Researcher: The target is a sigma factor from Methylophaga, possibly just one domain of it: MAVQSLESLYTEHQDWLQGWIRSRLNHVEHAQDLTQETFIKILMKGREHELSSPRAYLSSIARGLLVDFFVVAQ

The starting nanobody, numbered sequentially along its chain like the target, is: QVQLVESGGGLVQAGGSLRLSCAASGFSISNYVMAWYRQAPGKEREWVAAINSSGSTAKYADSVKGRFTISRDNAKNTVYLQMNSLKPEDTAVYYCYVLSRYGYWGQGTQVTVSA

Computed backbone of the complex, before any changes:
């Protein structure tokens, strides 16, 4: 299995992830912010490993961010 | 054409400060994650900081937390890295990076921190 570059992961999945997040937030601007924060978290990890399910990986990170977002928004 | 140009590097004594700038041309940074990386002689390029398009989220490598601040001025199409309490270990070429479909890099600016 080839290791995906950050640019490839972004190119192939960022629109999908934004839609996935937006379906849970009802706010376009916040969905863009959390999508970008998901990819920043991947930068922080140094790089993605070989991913058999990239969208499951991305949505797992994003779900954590959504929880944090709703806690802070109170 | 897309271009990122870093500036503000130089020679500084340990404990000093520098402010790096990254001026973008050929595109607007206002919709993109922007980041700083650095590469010391004989080492791999490493991530330093990133900031989301609105500036609402900024993240830092552990080695620079509390000392470096990334910021952006979308109206000037420019990203900044304020570097305080500099250490010799911060000596590197600093690169600006845009997270996009193409992944553009700047040419780099040298930062040298003397003991």
């Amino acid at each position: 299995m080839a290791v995906q570059s950050l640019e490839s992961l972004y190119t192939e999945h960022q629109d999908w992830l934004q839609g996935w997040i937006r379906s849970r937030l009802n706010h376009v601007e916040h969905a863009q912010d959390l999508t970008q924060e998901t990819f920043i978290k991947i930068l922080m990890k140094g790089r993605e490993h070989e991913l058999s399910s990239p969208r499951a990986y991305l949505s797992s990170i994003a779900r954590g961010l959504l929880v944090d977002f709703f806690v802070v928004a109170q | 054409q897309v271009q990122l140009v870093e500036s503000g590097g130089g020679l500084v004594q340990a404990g000093g400060s520098l402010r790096l700038s990254c001026a973008a041309s050929g595109f607007s940074i206002s919709n993109y994650v922007m980041a700083w990386y650095r590469q010391a002689p004989g080492k791999e390029r490493e991530w330093v900081a990133a900031i989301n398009s609105s500036g609402s989220t900024a993240k830092y490598a552990d080695s620079v937390k509390g000392r470096f601040t990334i910021s952006r001025d979308n109206a000037k199409n420019t990203v900044y890295l304020q570097m305080n309490s500099l250490k010799p270990e911060d000596t590197a070429v600093y690169y600006c990076y845009v997270l996009s479909r193409y992944g553009y890099w700047g040419q780099g600016t040298q930062v040298t921190v003397s003991a």

Modeller: All structures and binding outcomes here come from computational prediction, not measurement.

Researcher: What does S53T+S56T+T57R do in CDR2?

Modeller: Predicted binding is reduced. Thr53 keeps serine's hydrogen bonds to the target's Gln36, Thr56 loses a faint touch on Asp33, and Arg57 adds a salt bridge to Glu37. Elsewhere, the binder's Asn31 loses its backbone hydrogen bond to Gln36 and its Leu99 leaves Phe39, which may outweigh the new charge pair.

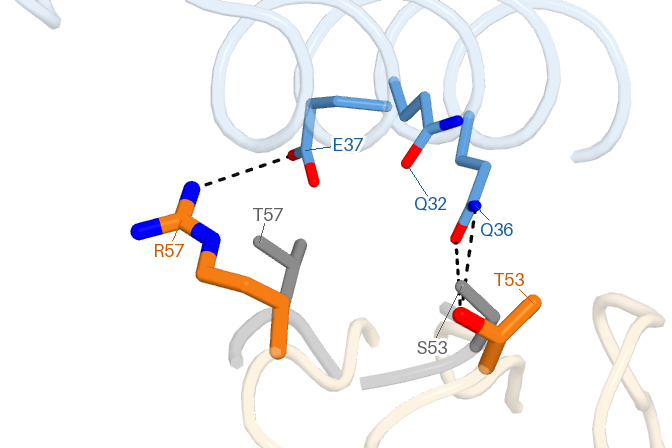
S53T and T57R near the target's Gln32, Gln36 and Glu37, with old side chains gray, new ones orange and target residues blue. These views use one predicted model apiece and draw its polar contacts as dashes; some don't hold up in repeat predictions, and the text doesn't count them.

Researcher: What about A50P, also in CDR2?

Modeller: Predicted binding is improved, and this becomes the working design. Ala50 rests against the target's Ile40, while proline reaches Leu43 as well. The binder's framework Trp47 also gains a hydrogen bond to the backbone of Met44. The compact, nonpolar ring probably fills this hydrophobic patch better.

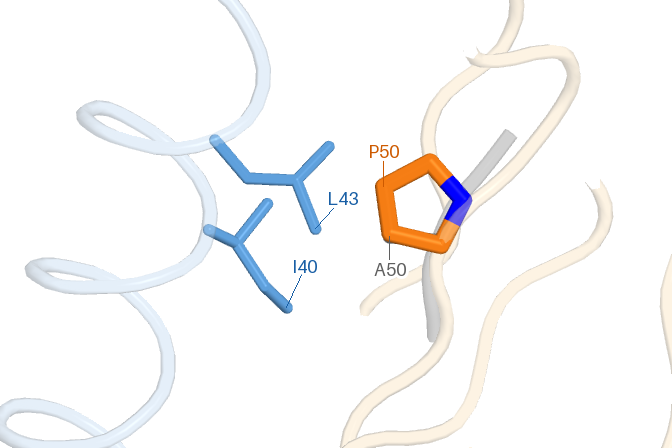
A50P beside the target's Ile40 and Leu43.

Researcher: How does S54G+R101K+Y102K fare?

Modeller: Predicted binding is essentially unchanged, so the working design stays. In CDR2, glycine gives up Ser54's slight contact with the target's Asp33. In CDR3, Lys101 makes a backbone hydrogen bond with Thr11, which arginine only brushes, and Lys102 grazes Glu7 as tyrosine does. These look like peripheral contacts.

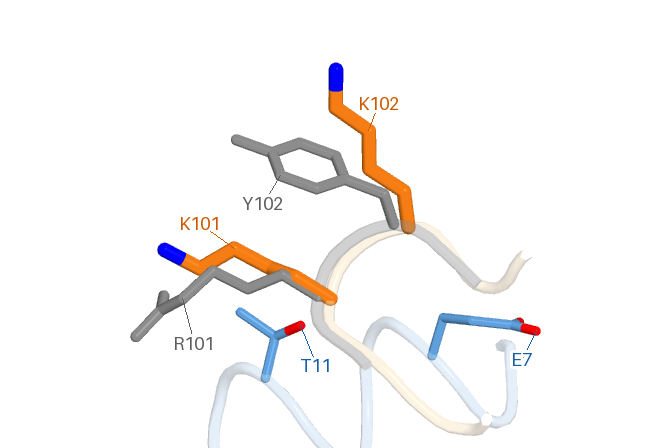
R101K and Y102K near the target's Glu7 and Thr11.

Researcher: And S53T+K59R, both in CDR2?

Modeller: That brings a large predicted loss. Thr53 again preserves the hydrogen bonds to the target's Gln36. Arg59 lies against Met44, like the lysine, and adds a salt bridge to Glu37, while the binder's Thr57 loses its contact with that glutamate. The contacts don't explain so large a drop.

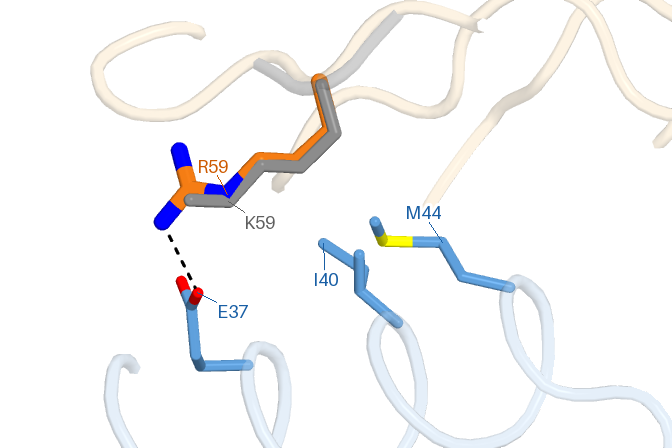
K59R with the target's Glu37, Ile40 and Met44.

Researcher: What happens with Y32I+S100L+Y102R, spanning CDR1 and CDR3?

Modeller: Predicted binding is much weaker, and the nanobody has no reliable placement. The original residues only skim the target: Tyr32 at Gln36, Ser100 at Glu7 and Tyr10, and Tyr102 at Glu7. They may matter more for loop shape, but the changes can't be separated.

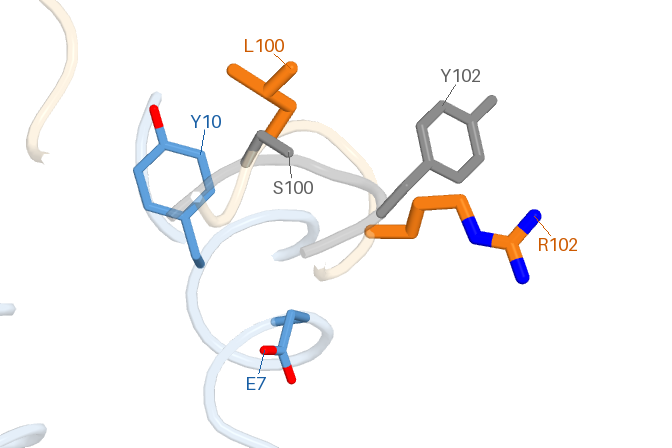
S100L and Y102R overlaid on the working design's pose, near the target's Glu7 and Tyr10.

Researcher: How about N52Y+L99F?

Modeller: Predicted binding is sharply reduced, with no dependable pose. In the working design, CDR2's Asn52 sits against the target's Gln36, and CDR3's Leu99 nestles among Leu6, Tyr10 and Phe39. Either aromatic ring could be too bulky for its site.

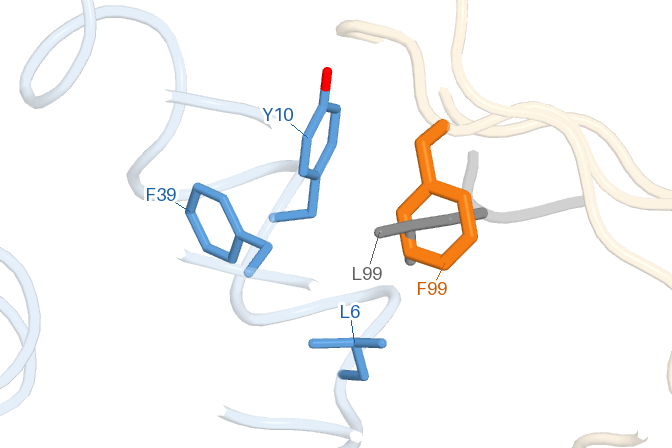
L99F with the target's Leu6, Tyr10 and Phe39.

Researcher: What comes of N52S+S53N+Y97D?

Modeller: A large predicted loss, and the docking is uncertain. The mutant alters both Asn52 and Ser53, which meet the target's Gln36, and removes CDR3's Tyr97, which hydrogen-bonds to Glu7. Aspartate is shorter and could repel that glutamate, though the CDR2 changes may contribute too.

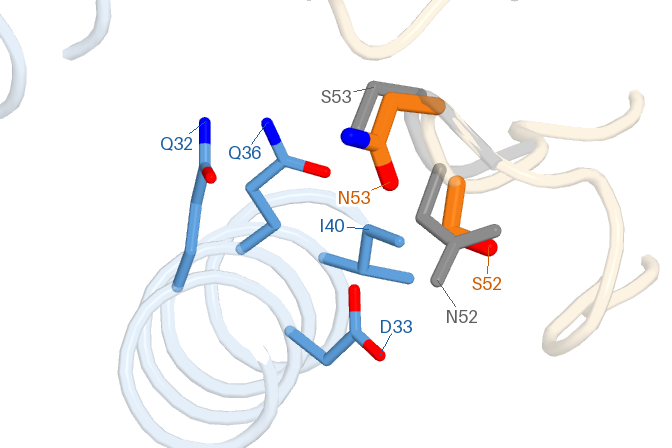
N52S and S53N near the target's Gln32, Asp33, Gln36 and Ile40.

Researcher: What does S54Q do alone?

Modeller: It leaves predicted binding about unchanged, and Ser54 stays. Both side chains make only glancing contact with the target's Asp33, so a longer polar group seems to add nothing.

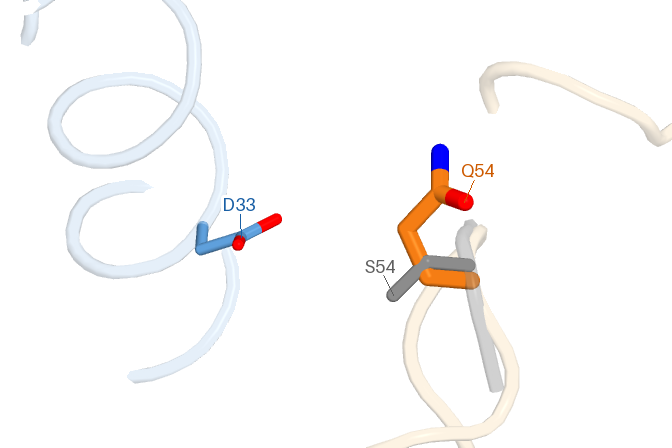
S54Q beside the target's Asp33.

Researcher: What about V33I+I51L+G103D, one change in each CDR?

Modeller: Predicted binding is stronger, and all three changes enter the working design. Ile33 covers the target's Gln36 and Ile40, as valine does, with a little more nonpolar bulk. Leu51 remains marginal at Ile40. Where Gly103 only skirts Glu7, aspartate forms a salt bridge with the target's Arg47, and the binder's Tyr97 and Trp105 also settle against that arginine. This new foothold may offset the negative charge placed near Glu7, but no change is isolated.

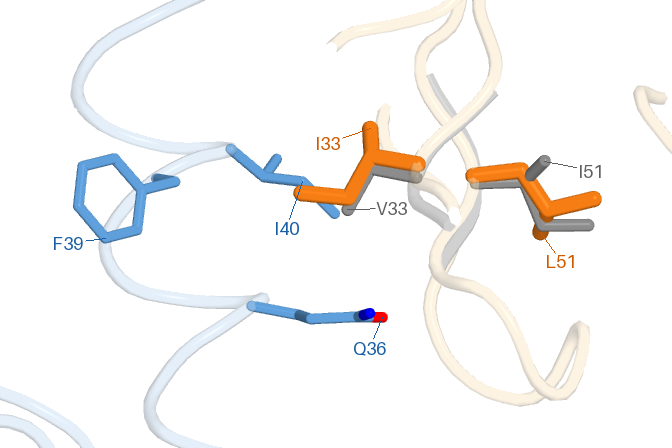
V33I and I51L near the target's Gln36, Phe39 and Ile40.

Researcher: How does S54A+T57E+L99A turn out?

Modeller: Predicted binding is greatly reduced, and no convincing complex emerges. Alanine strips away most of Leu99, which now contacts the target's Leu6, Glu7 and Tyr10. Glu57 brings negative charge to where threonine brushes Glu37 and Ile40. Either seems a likelier cause than losing Ser54's faint contact with Asp33.

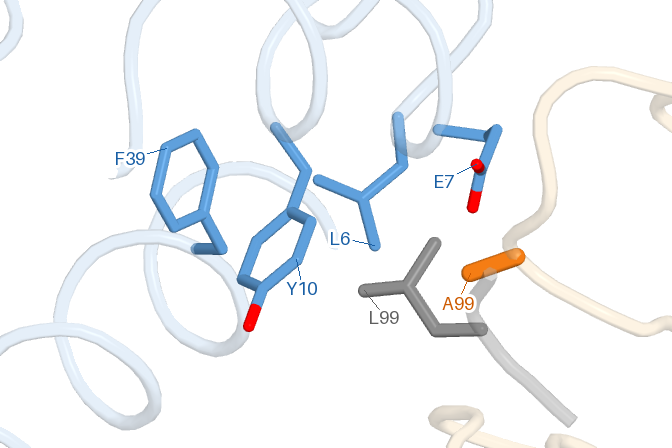
L99A with the target's Leu6, Glu7, Tyr10 and Phe39.

Researcher: And N52K+S53A in CDR2?

Modeller: This gives a predicted gain, and both changes are carried forward. Asn52 contacts just the target's Gln36, whereas lysine lies along Gln36 and Ile40 and forms salt bridges with Asp33 and Glu37. Those acids are a helical turn apart, a natural setting for a long, positive side chain. Ala53 loses serine's side-chain hydrogen bond to Gln36 but keeps the backbone one, and the binder's Ser54 now hydrogen-bonds to Asp33.

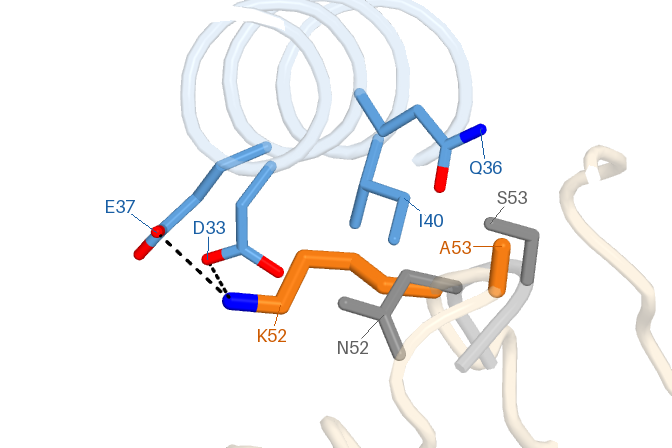
N52K and S53A with the target's Asp33, Gln36, Glu37 and Ile40.

Researcher: What does L51P do?

Modeller: Predicted binding becomes far weaker, with no trustworthy pose. Leu51 hardly reaches the target's Ile40, so the cause is probably structural. Proline lacks a backbone NH and, directly after Pro50, may distort the strand that positions Lys52.

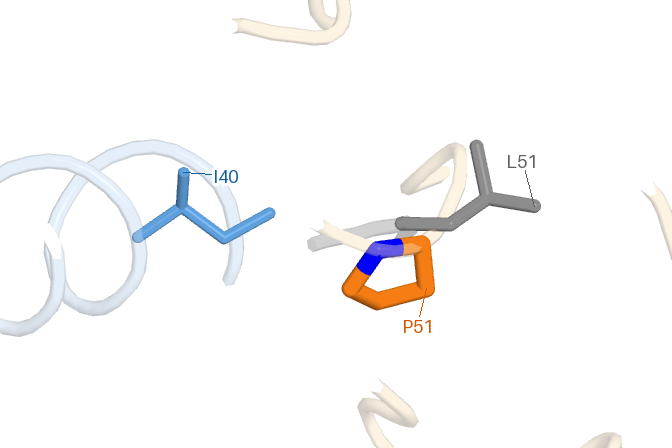
L51P overlaid on the working design's pose, near the target's Ile40.

Researcher: What about I33Y+Y97R+L99F?

Modeller: The predicted loss is large, and the binding position is unresolved. Rings replace the binder's Ile33, against the target's Gln36 and Ile40, and Leu99, against Leu6, Glu7 and Tyr10. Arginine replaces Tyr97, which touches Leu6 and hydrogen-bonds to Glu7. Crowding is plausible, although L99F again has company and can't be blamed alone.

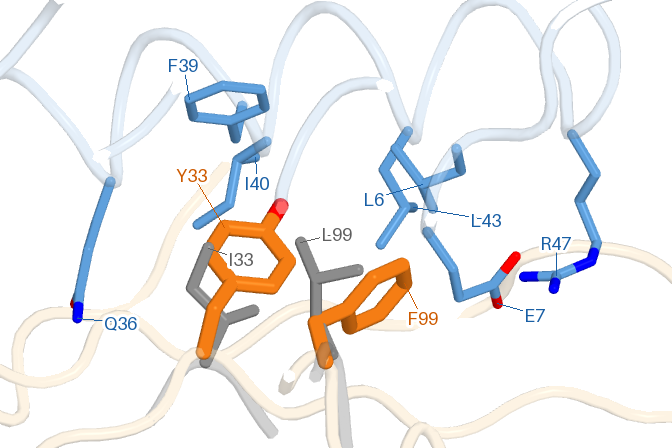
I33Y and L99F overlaid on the working design's pose, with the target's Leu6, Glu7, Gln36, Phe39, Ile40, Leu43 and Arg47.

Researcher: How does S54V fare?

Modeller: Predicted binding is reduced. Valine touches the target's Asp33 and makes a backbone hydrogen bond to Gln36, but it can't replace serine's hydrogen bond to the aspartate. The binder's Asn31 also loses its bond to Gln36, and Lys52 fits less closely against Asp33. With Lys52 in place, a small hydroxyl seems to suit this spot better than a branched, nonpolar group.

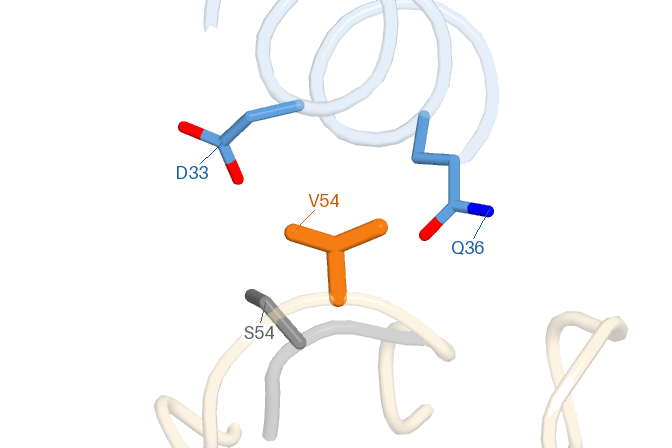
S54V beside the target's Asp33 and Gln36.

Researcher: And K52N+D103H?

Modeller: Here predicted binding is weaker. Asn52 retreats to the target's Gln36, giving up Ile40 and the salt bridges with Asp33 and Glu37. His103 rests against Glu7, relieving the charge repulsion but forfeiting the bridge to Arg47. The binder's Thr57 regains contact with Glu37, which apparently can't make up for the lost charge pairs.

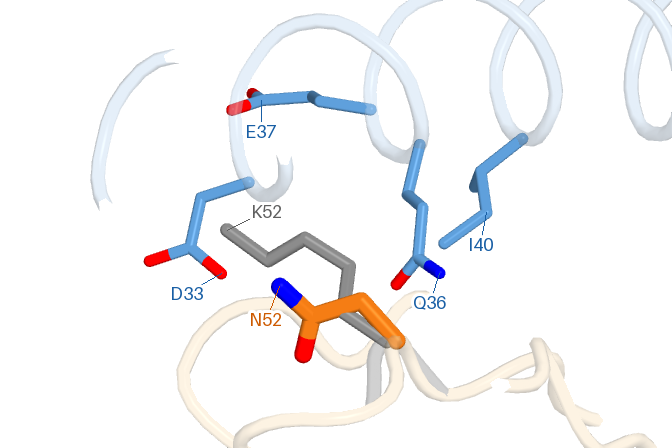
K52N with the target's Asp33, Gln36, Glu37 and Ile40.

Researcher: What happens with K52E+S56N+Y102N?

Modeller: Predicted binding is heavily reduced, and no pose is credible. Ser56 and Tyr102 only graze the target's Asp33 and Glu7, respectively. Glu52 is the main suspect, since it puts a negative charge where lysine pairs with Asp33 and Glu37.

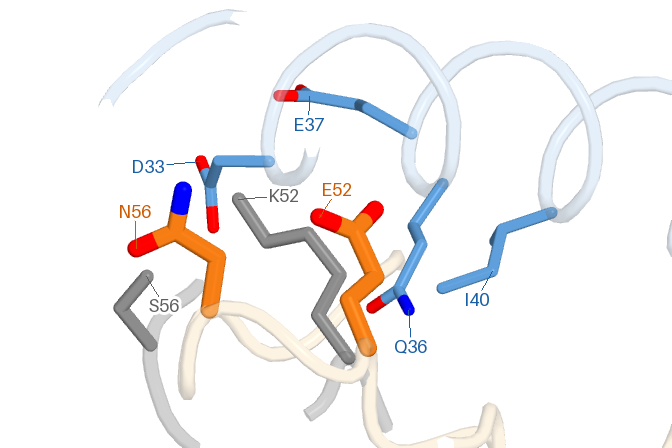
K52E and S56N overlaid on the working design's pose, near the target's Asp33, Gln36, Glu37 and Ile40.

Researcher: How about K52H+S54I?

Modeller: It shows a steep predicted loss, without a clear docking position. Histidine is shorter than lysine and mostly uncharged, so it is unlikely to bridge the target's Asp33 and Glu37. Isoleucine also lacks the hydroxyl that Ser54 offers Asp33.

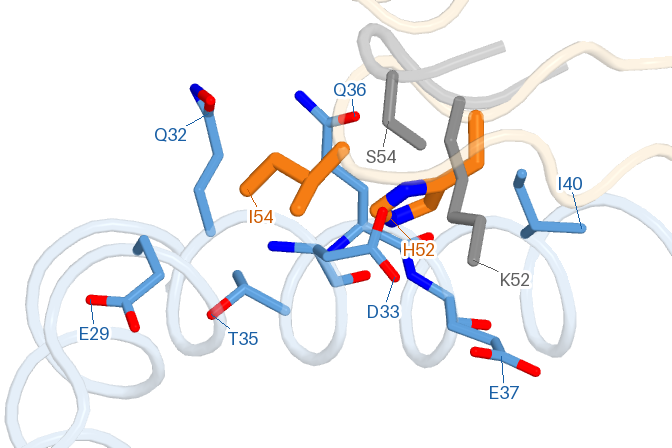
K52H and S54I overlaid on the working design's pose, with the target's Glu29, Gln32, Asp33, Thr35, Gln36, Glu37 and Ile40.

Researcher: Which design comes out best overall?

Modeller: The one carrying V33I+A50P+I51L+N52K+S53A+G103D. Its predicted binding is much stronger than the starting nanobody's, and its interface is modelled with confidence.

Its sequence is: QVQLVESGGGLVQAGGSLRLSCAASGFSISNYIMAWYRQAPGKEREWVAPLKASGSTAKYADSVKGRFTISRDNAKNTVYLQMNSLKPEDTAVYYCYVLSRYDYWGQGTQVTVSA

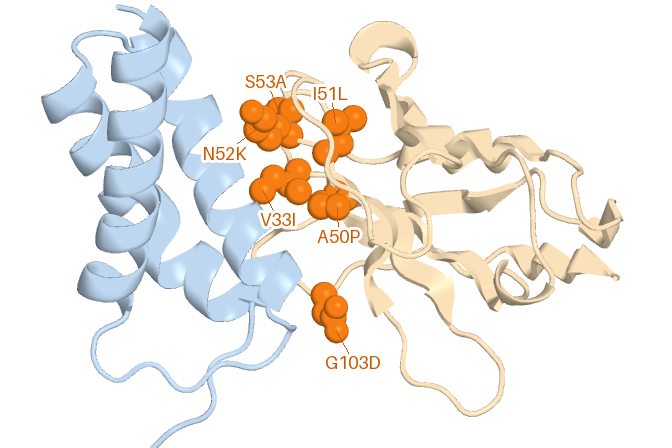
The final complex, with the target pale blue, the binder pale orange and side chains that differ from the start as orange spheres.

Researcher: What does this target want from a binder?

Modeller: The predictions favor compact nonpolar packing flanked by well-placed charges. The binder's Ile33, Pro50 and Trp47 cover the target's Ile40, Leu43 and Met44, helped by the binder's Tyr37 and Lys59. The target's Gln36 takes backbone hydrogen bonds from binder positions 31 and 53, and alanine suffices at 53. The target's acidic Asp33 and Glu37 suit lysine at 52, supported by serine at 54.

In CDR3, the predictions favor keeping Tyr97 and Leu99 against the target's Leu6, Glu7 and Tyr10, with Asp103 and the framework's Trp105 meeting its Arg47.

They argue against proline at binder position 51 and branched nonpolar residues at 54. More tentatively, since the changes come in groups, they disfavor acid or rings at 52, rings at 33 or 99, shrinking Leu99, and charge at 97. A salt bridge is no guarantee either: the mutants reaching the target's Glu37 with arginine from 57 or 59 both have weaker predicted binding.